# Designing a minibinder against the arsenate reductase ArsC

Let's begin with a phenylalanine. It sits in a surface loop of our target, the arsenate reductase ArsC from Pseudomonadota, and offers a binder an aromatic ring to gather around.

Here is the target: MNILFLCTHNSCRSILAEALTRHLASQSGYETPVAVASAGSSPRGFIHPLTLQYLSKWLIATDDLQSKSWDELTEFHPDVVITVCDQAAGESCPVWFGRAVKGHWGLPDPTRAGLTPAQIDTEFKLLLDVLTKRCEALLRLQQLDQAAIASIAHAYPL

And here is the 86-residue starting binder: QKELSEKQFNQFLNKMYKGFNDEDGLKELKKFFEEYMGDDEEMRELFEELLDLFKKFREEGGSDPEFYQKLYDLMEEMRDVFRRRQ

Folding the sequences together gives this model.
Amino acid sequence: MNILFLCTHNSCRSILAEALTRHLASQSGYETPVAVASAGSSPRGFIHPLTLQYLSKWLIATDDLQSKSWDELTEFHPDVVITVCDQAAGESCPVWFGRAVKGHWGLPDPTRAGLTPAQIDTEFKLLLDVLTKRCEALLRLQQLDQAAIASIAHAYPL
Amino acid sequence: QKELSEKQFNQFLNKMYKGFNDEDGLKELKKFFEEYMGDDEEMRELFEELLDLFKKFREEGGSDPEFYQKLYDLMEEMRDVFRRRQ
């Protein structure tokens, strides 16, 4: 199963989702082969330092993470494409995503302006908790369809 | 005059996270900077600000709550300079 997470800039939320899903898929109890990627329509080119800080605190591997354009993924062939920010949900997907099942898991930006350090910490912890639950549910799905993907977001709201 | 690809520049930026706590990582960042960007005066000013930010972070015992946002802002400025050179 090839999973693609999208956010416009590919610097925080989609990077967290990729890293978490890859981490969870490497644990025992998941027998289906899984490939995970993330991208953006307008990538920053680098990952937000807070994204890397929180992944490292949670002992999640960061070595293979990159902020990149979805134009670099023409050979990935996703089975499922999940947007994780509202801006990305409004964007037209590239044609090489093919017949991938599409879903939307809108999440707040924990790096947005106006947050105190304590608020940033709370936002990241909530986001990582919700993403863990959603990604665990995604990895256990018996069938990939749009309703199943939407039901996961409804079950674990943020 | 070594040419610097966008991919190499982005990899340099992504390594900033490792440079502020690791003296060997910092030496590698400095070497890469001098090899590819050392002749760019505007980029050098930003890199010197980055080094000052790392020094302050270490001296304050990693206690500056705004450090990661300041690092992000400098990375954004360096990317903007790089893009103007394209």

The structures and binding effects I'll describe were computed, and only experiments could confirm them.

That phenylalanine is the target's F46. Binder helices 1 and 4 met over it and the nearby P49, with the target's R44 to one side and Q53 to the other. Every edit was made in the binder, and each mutant was built on, and compared with, the running best.

## Helix 4 along P49 and Q53

We start with L71→Q, where the prediction was weaker binding than the running best. Glutamine still lay against the target's P49, as leucine had, but binder M75 lost touch with that proline. A polar amide was probably a poor partner for its hydrocarbon ring, so leucine stayed.

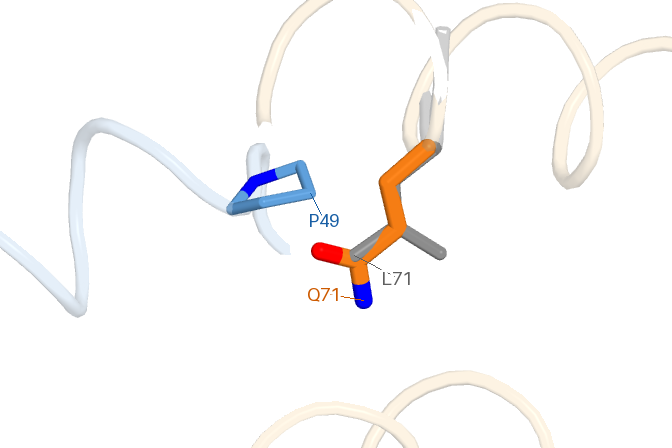
L71→Q beside target P49, with the old side chain in gray, the new one in orange and target residues in blue. Here and below, any dashes link polar atoms that lie close in one sampled model; only those that persist from model to model count as bonds in the text.

S63→D, in the loop before helix 4, was expected to improve binding. Serine had made no lasting contact, whereas aspartate accepted a hydrogen bond from the target's Q53. Binder P65 also reached target I120, and binder Q69 bonded to target H48. The carboxylate may have helped anchor this end of the helix, and the edit was carried forward.

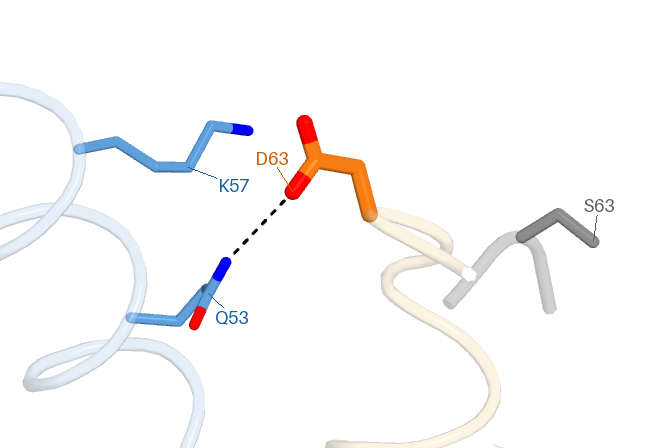
S63→D near target Q53 and K57, with the old binder overlaid on the new pose.

With Y72→L applied, binding was presumably maintained. Tyrosine had hydrogen-bonded to the target's R44 and rested on F46, H48 and P49. Leucine kept F46 and H48, while binder Y17 and F20 picked up P49. Hydrophobic cover apparently mattered more than the hydroxyl, but with nothing gained, tyrosine stayed.

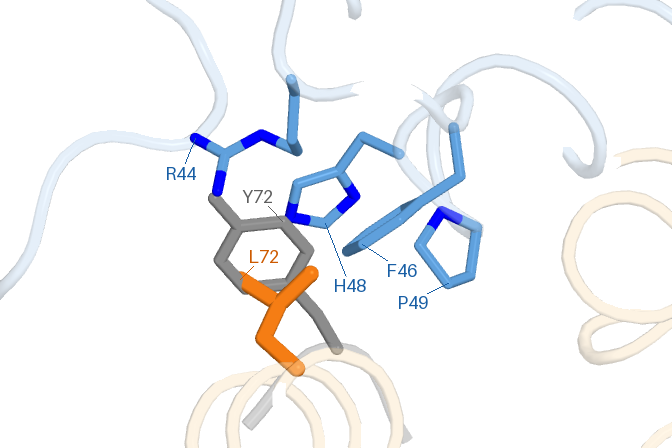
Y72→L among target R44, F46, H48 and P49.

For Y68→A, the predicted call was an improvement on the running best. Alanine gave up tyrosine's packing and hydrogen bond with target Q53, yet still touched P49 and L50. Binder D63 lost its side-chain bond to Q53, but the backbone of binder D64 now bonded there, and binder Q69 reached target I120. I infer that removing the ring let the helix settle more snugly. Alanine was kept.

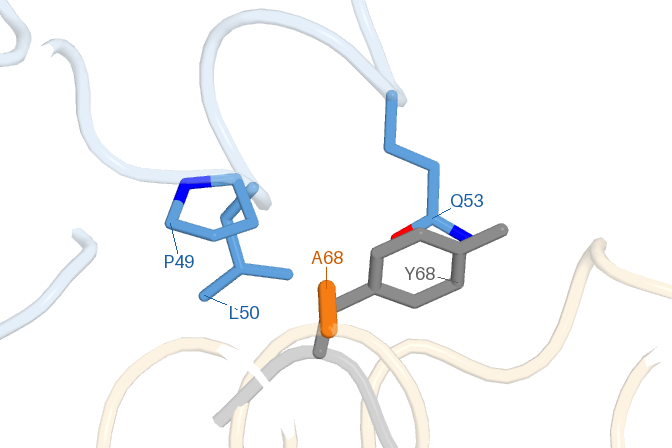
Y68→A against target P49, L50 and Q53.

## Both helices across the middle of the site

The combination of D63→Q, D64→Y and Y72→Q was expected to weaken binding greatly. Binder residues 63 and 64 had held the target's Q53 through their backbones, and Y72 had covered the F46 loop. The mutant could not be placed reliably on the target, so we can't read new contacts or single out an edit.

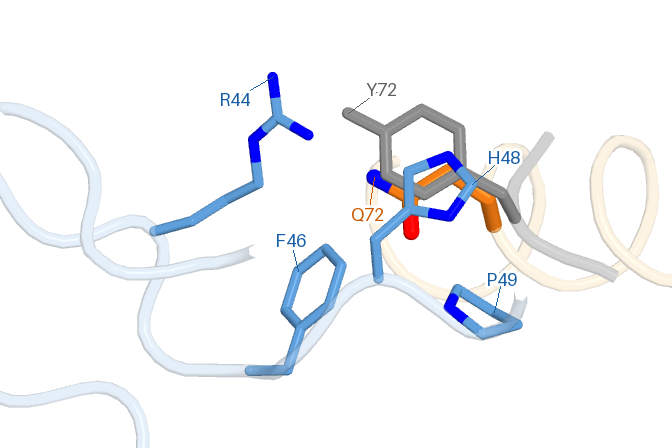
Y72→Q with target R44, F46, H48 and P49.

With Y17→L, D63→H and P65→R applied together, binding was presumably much reduced. In helix 1, leucine traded tyrosine's contact with target Q53 for one with F46. Histidine only grazed Q53, and arginine lay on target P117 and I120 as proline had, bringing a charge to a nonpolar patch. Any of these could have contributed.

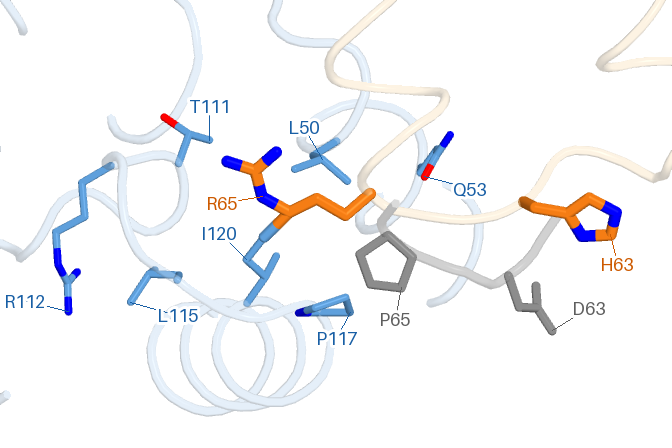
P65→R and D63→H near target Q53, P117 and I120.

Y17→L alone drew a prediction of far weaker binding, so this edit could have accounted for the previous loss by itself. Leucine kept the target's P49 and L52 and added I47, but let go of Q53. Binder D64, Q69 and M75 lost contacts too, suggesting that the longer aromatic side chain helped seat both helices.

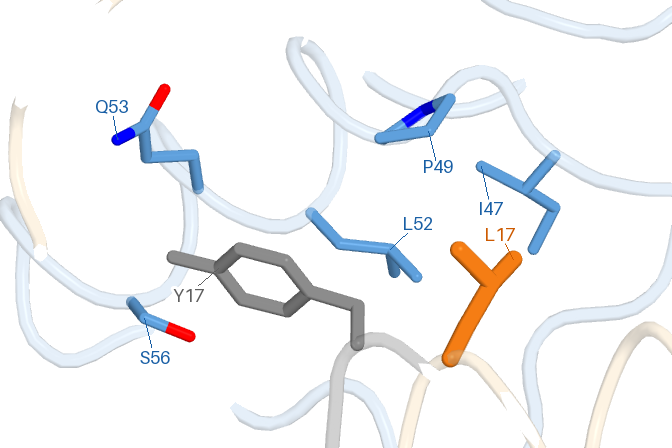
Y17→L among target I47, P49, L52 and Q53.

Y72→P was expected to weaken binding severely. Tyrosine had spanned the target's R44, F46, H48 and P49, and with proline no dependable arrangement emerged. Leucine had been tolerated here, but proline offers less reach and lacks the backbone NH that a helix needs, so it probably disturbed helix 4.

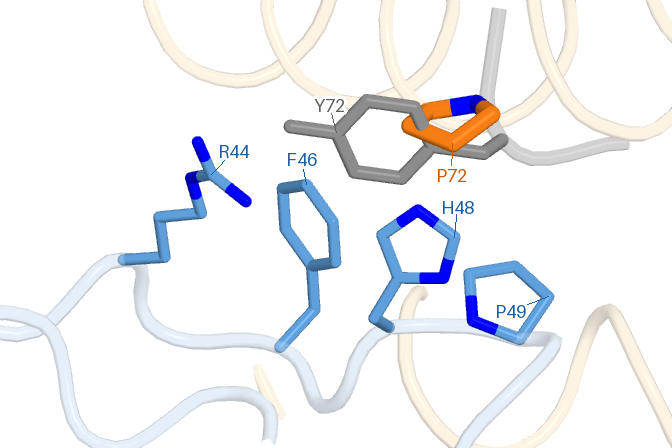
Y72→P with target R44, F46, H48 and P49.

With M75→F applied, binding was presumably reduced. Both side chains lay on the target's F46 and P49, so the contacts don't explain the loss. Perhaps flexible methionine fitted between those rings better than a rigid ring could.

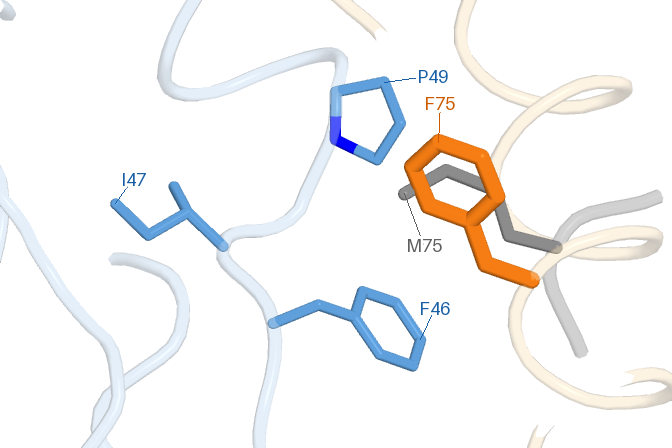
M75→F beside target F46, I47 and P49.

For L71→H, the computed verdict was much weaker binding. Histidine still met the target's P49, and binder K18 gained a salt bridge to the target's D63, but binder D64 lost its backbone bond to Q53. Like glutamine, histidine put polar atoms where a plain hydrocarbon seemed to be preferred.

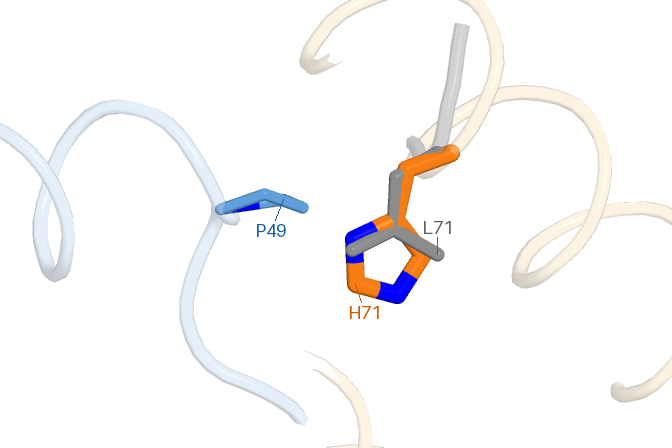
L71→H beside target P49.

## From R44 and F46 out to P117

Together, K18→I, D63→E and E76→R were expected to weaken binding sharply. Position 18 had no stable contact before or after, and glutamate at 63 lost the backbone bond to target Q53. At 76, a salt bridge to the target's R44 gave way to two neighbouring positive charges. Repulsion was a plausible cause, though this mutant didn't isolate it.

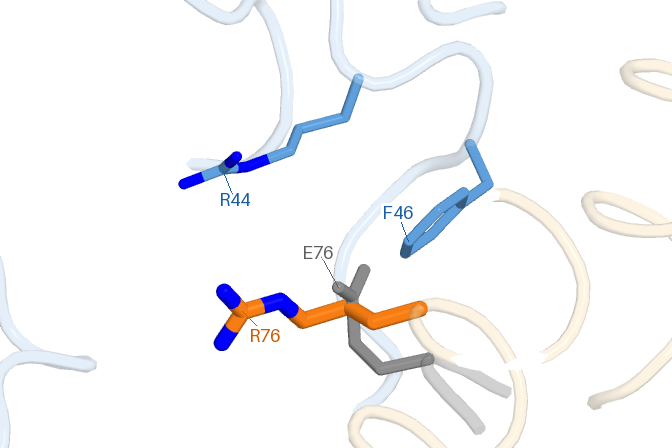
E76→R near target R44 and F46.

With L13→I applied, binding was presumably far weaker. Either isomer touched the target's F46, but binder Y17 and D64 lost Q53, and binder Q69 lost I120. Isoleucine branches right beside the backbone, and that shape may have shifted how helix 1 sat on the ring.

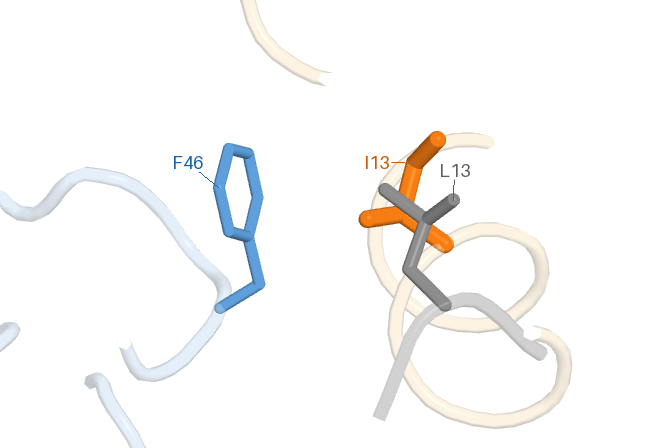
L13→I against target F46.

The prediction for E76→M was stronger binding than the running best. Glutamate's salt bridge to target R44 disappeared, and methionine merely brushed F46, so the contacts give no clear explanation. Methionine favors helices and may be easier than a charge to shield from water beside an aromatic ring. It joined the running best.

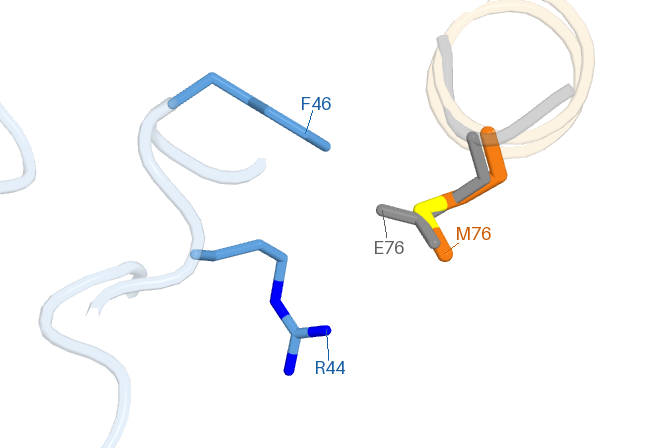
E76→M near target R44 and F46.

N10→T, P65→Y and Y72→S in combination were expected to weaken binding substantially. Threonine stayed on the target's G45. Tyrosine at 65 added packing on target L50 and hydrogen bonds to Y54 and D121, but serine at 72 lost F46, as did binder N14. Uncovering that ring may have outweighed the new bonds, although the edits can't be separated.

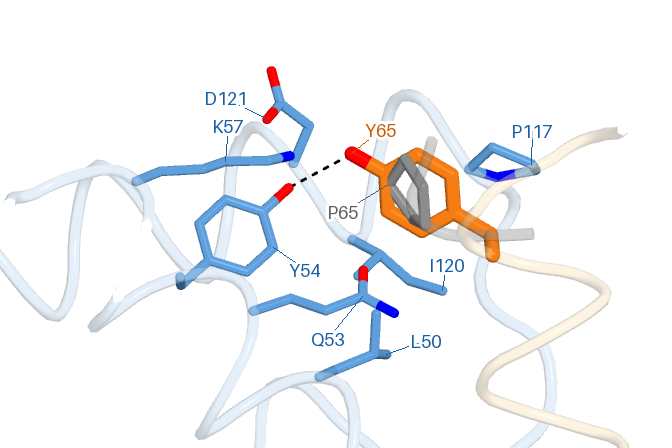
P65→Y among target L50, Y54, P117, I120 and D121.

With Y17→L applied to the running best, which now carried M76, binding was presumably much reduced. Leucine touched the target's F46, P49 and L52, yet again lacked tyrosine's contact with Q53. Extra nonpolar contact evidently did not replace that reach, and tyrosine stayed.

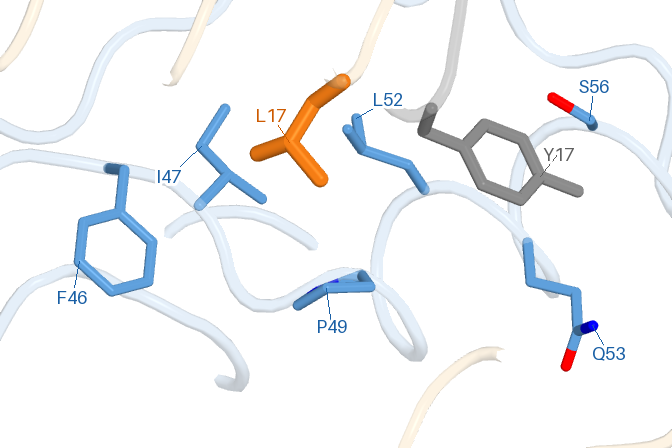
Y17→L among target F46, P49, L52 and Q53.

For L13→M, P65→I and R79→Q together, the predicted call was improved binding. Methionine kept leucine's contact with the target's F46. Isoleucine held target P117 and I120, giving up Y54 while adding L50 and D121. Glutamine removed a positive charge from beside target R44, bonded to that residue's backbone and rested on F46. Better packing and less repulsion were both plausible, but no edit can take the credit alone. All three were kept.

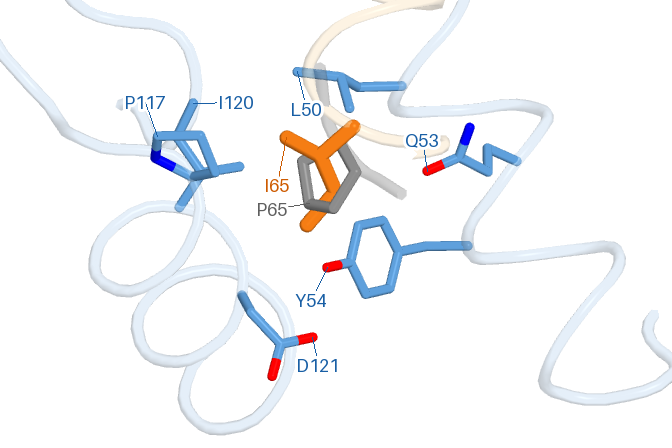
P65→I among target L50, P117, I120 and D121.

## The interface as a whole

That mutant was the overall best, carrying L13→M, S63→D, P65→I, Y68→A, E76→M and R79→Q. It had a confidently modelled interface and was predicted to bind far better than the starting design.

Here is its sequence: QKELSEKQFNQFMNKMYKGFNDEDGLKELKKFFEEYMGDDEEMRELFEELLDLFKKFREEGGDDIEFAQKLYDLMMEMQDVFRRRQ

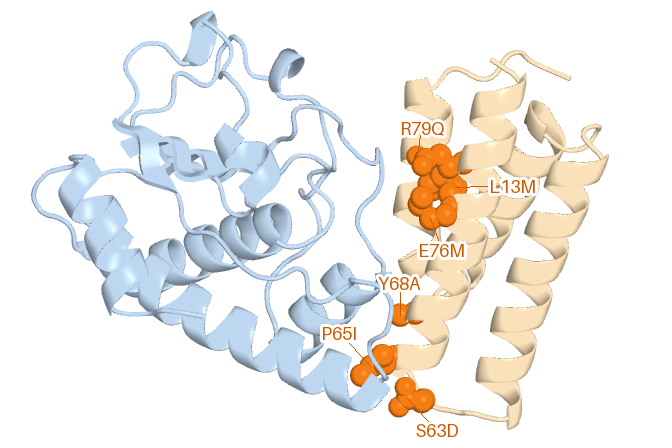
The final complex, with the target in pale blue, the binder in pale orange and side chains that differ from the start as orange spheres.

So what does this target want? The predictions favor a largely nonpolar cover over its F46 and P49: leucine or methionine at binder position 13, leucine at 71, methionine at 75, and a sizeable hydrophobic residue, tyrosine or leucine, at 72. Binder N14 bordered this cover with hydrogen bonds to the target's loop backbone.

Toward the target's Q53, they favor tyrosine at 17, aspartate at 63 and a small alanine at 68, which appeared to let the binder's backbone approach. Beside the target's R44, they favor methionine over glutamate at 76. Glutamine at 79, and isoleucine at 65 on the target's P117 and I120, were supported only as part of a combination.

The predictions argue against polar residues at 71, proline at 72, phenylalanine at 75, isoleucine at 13, leucine at 17 and, more tentatively, positive charge facing R44. On this surface, a well-fitting side chain generally seemed to count for more than an extra hydrogen bond or salt bridge.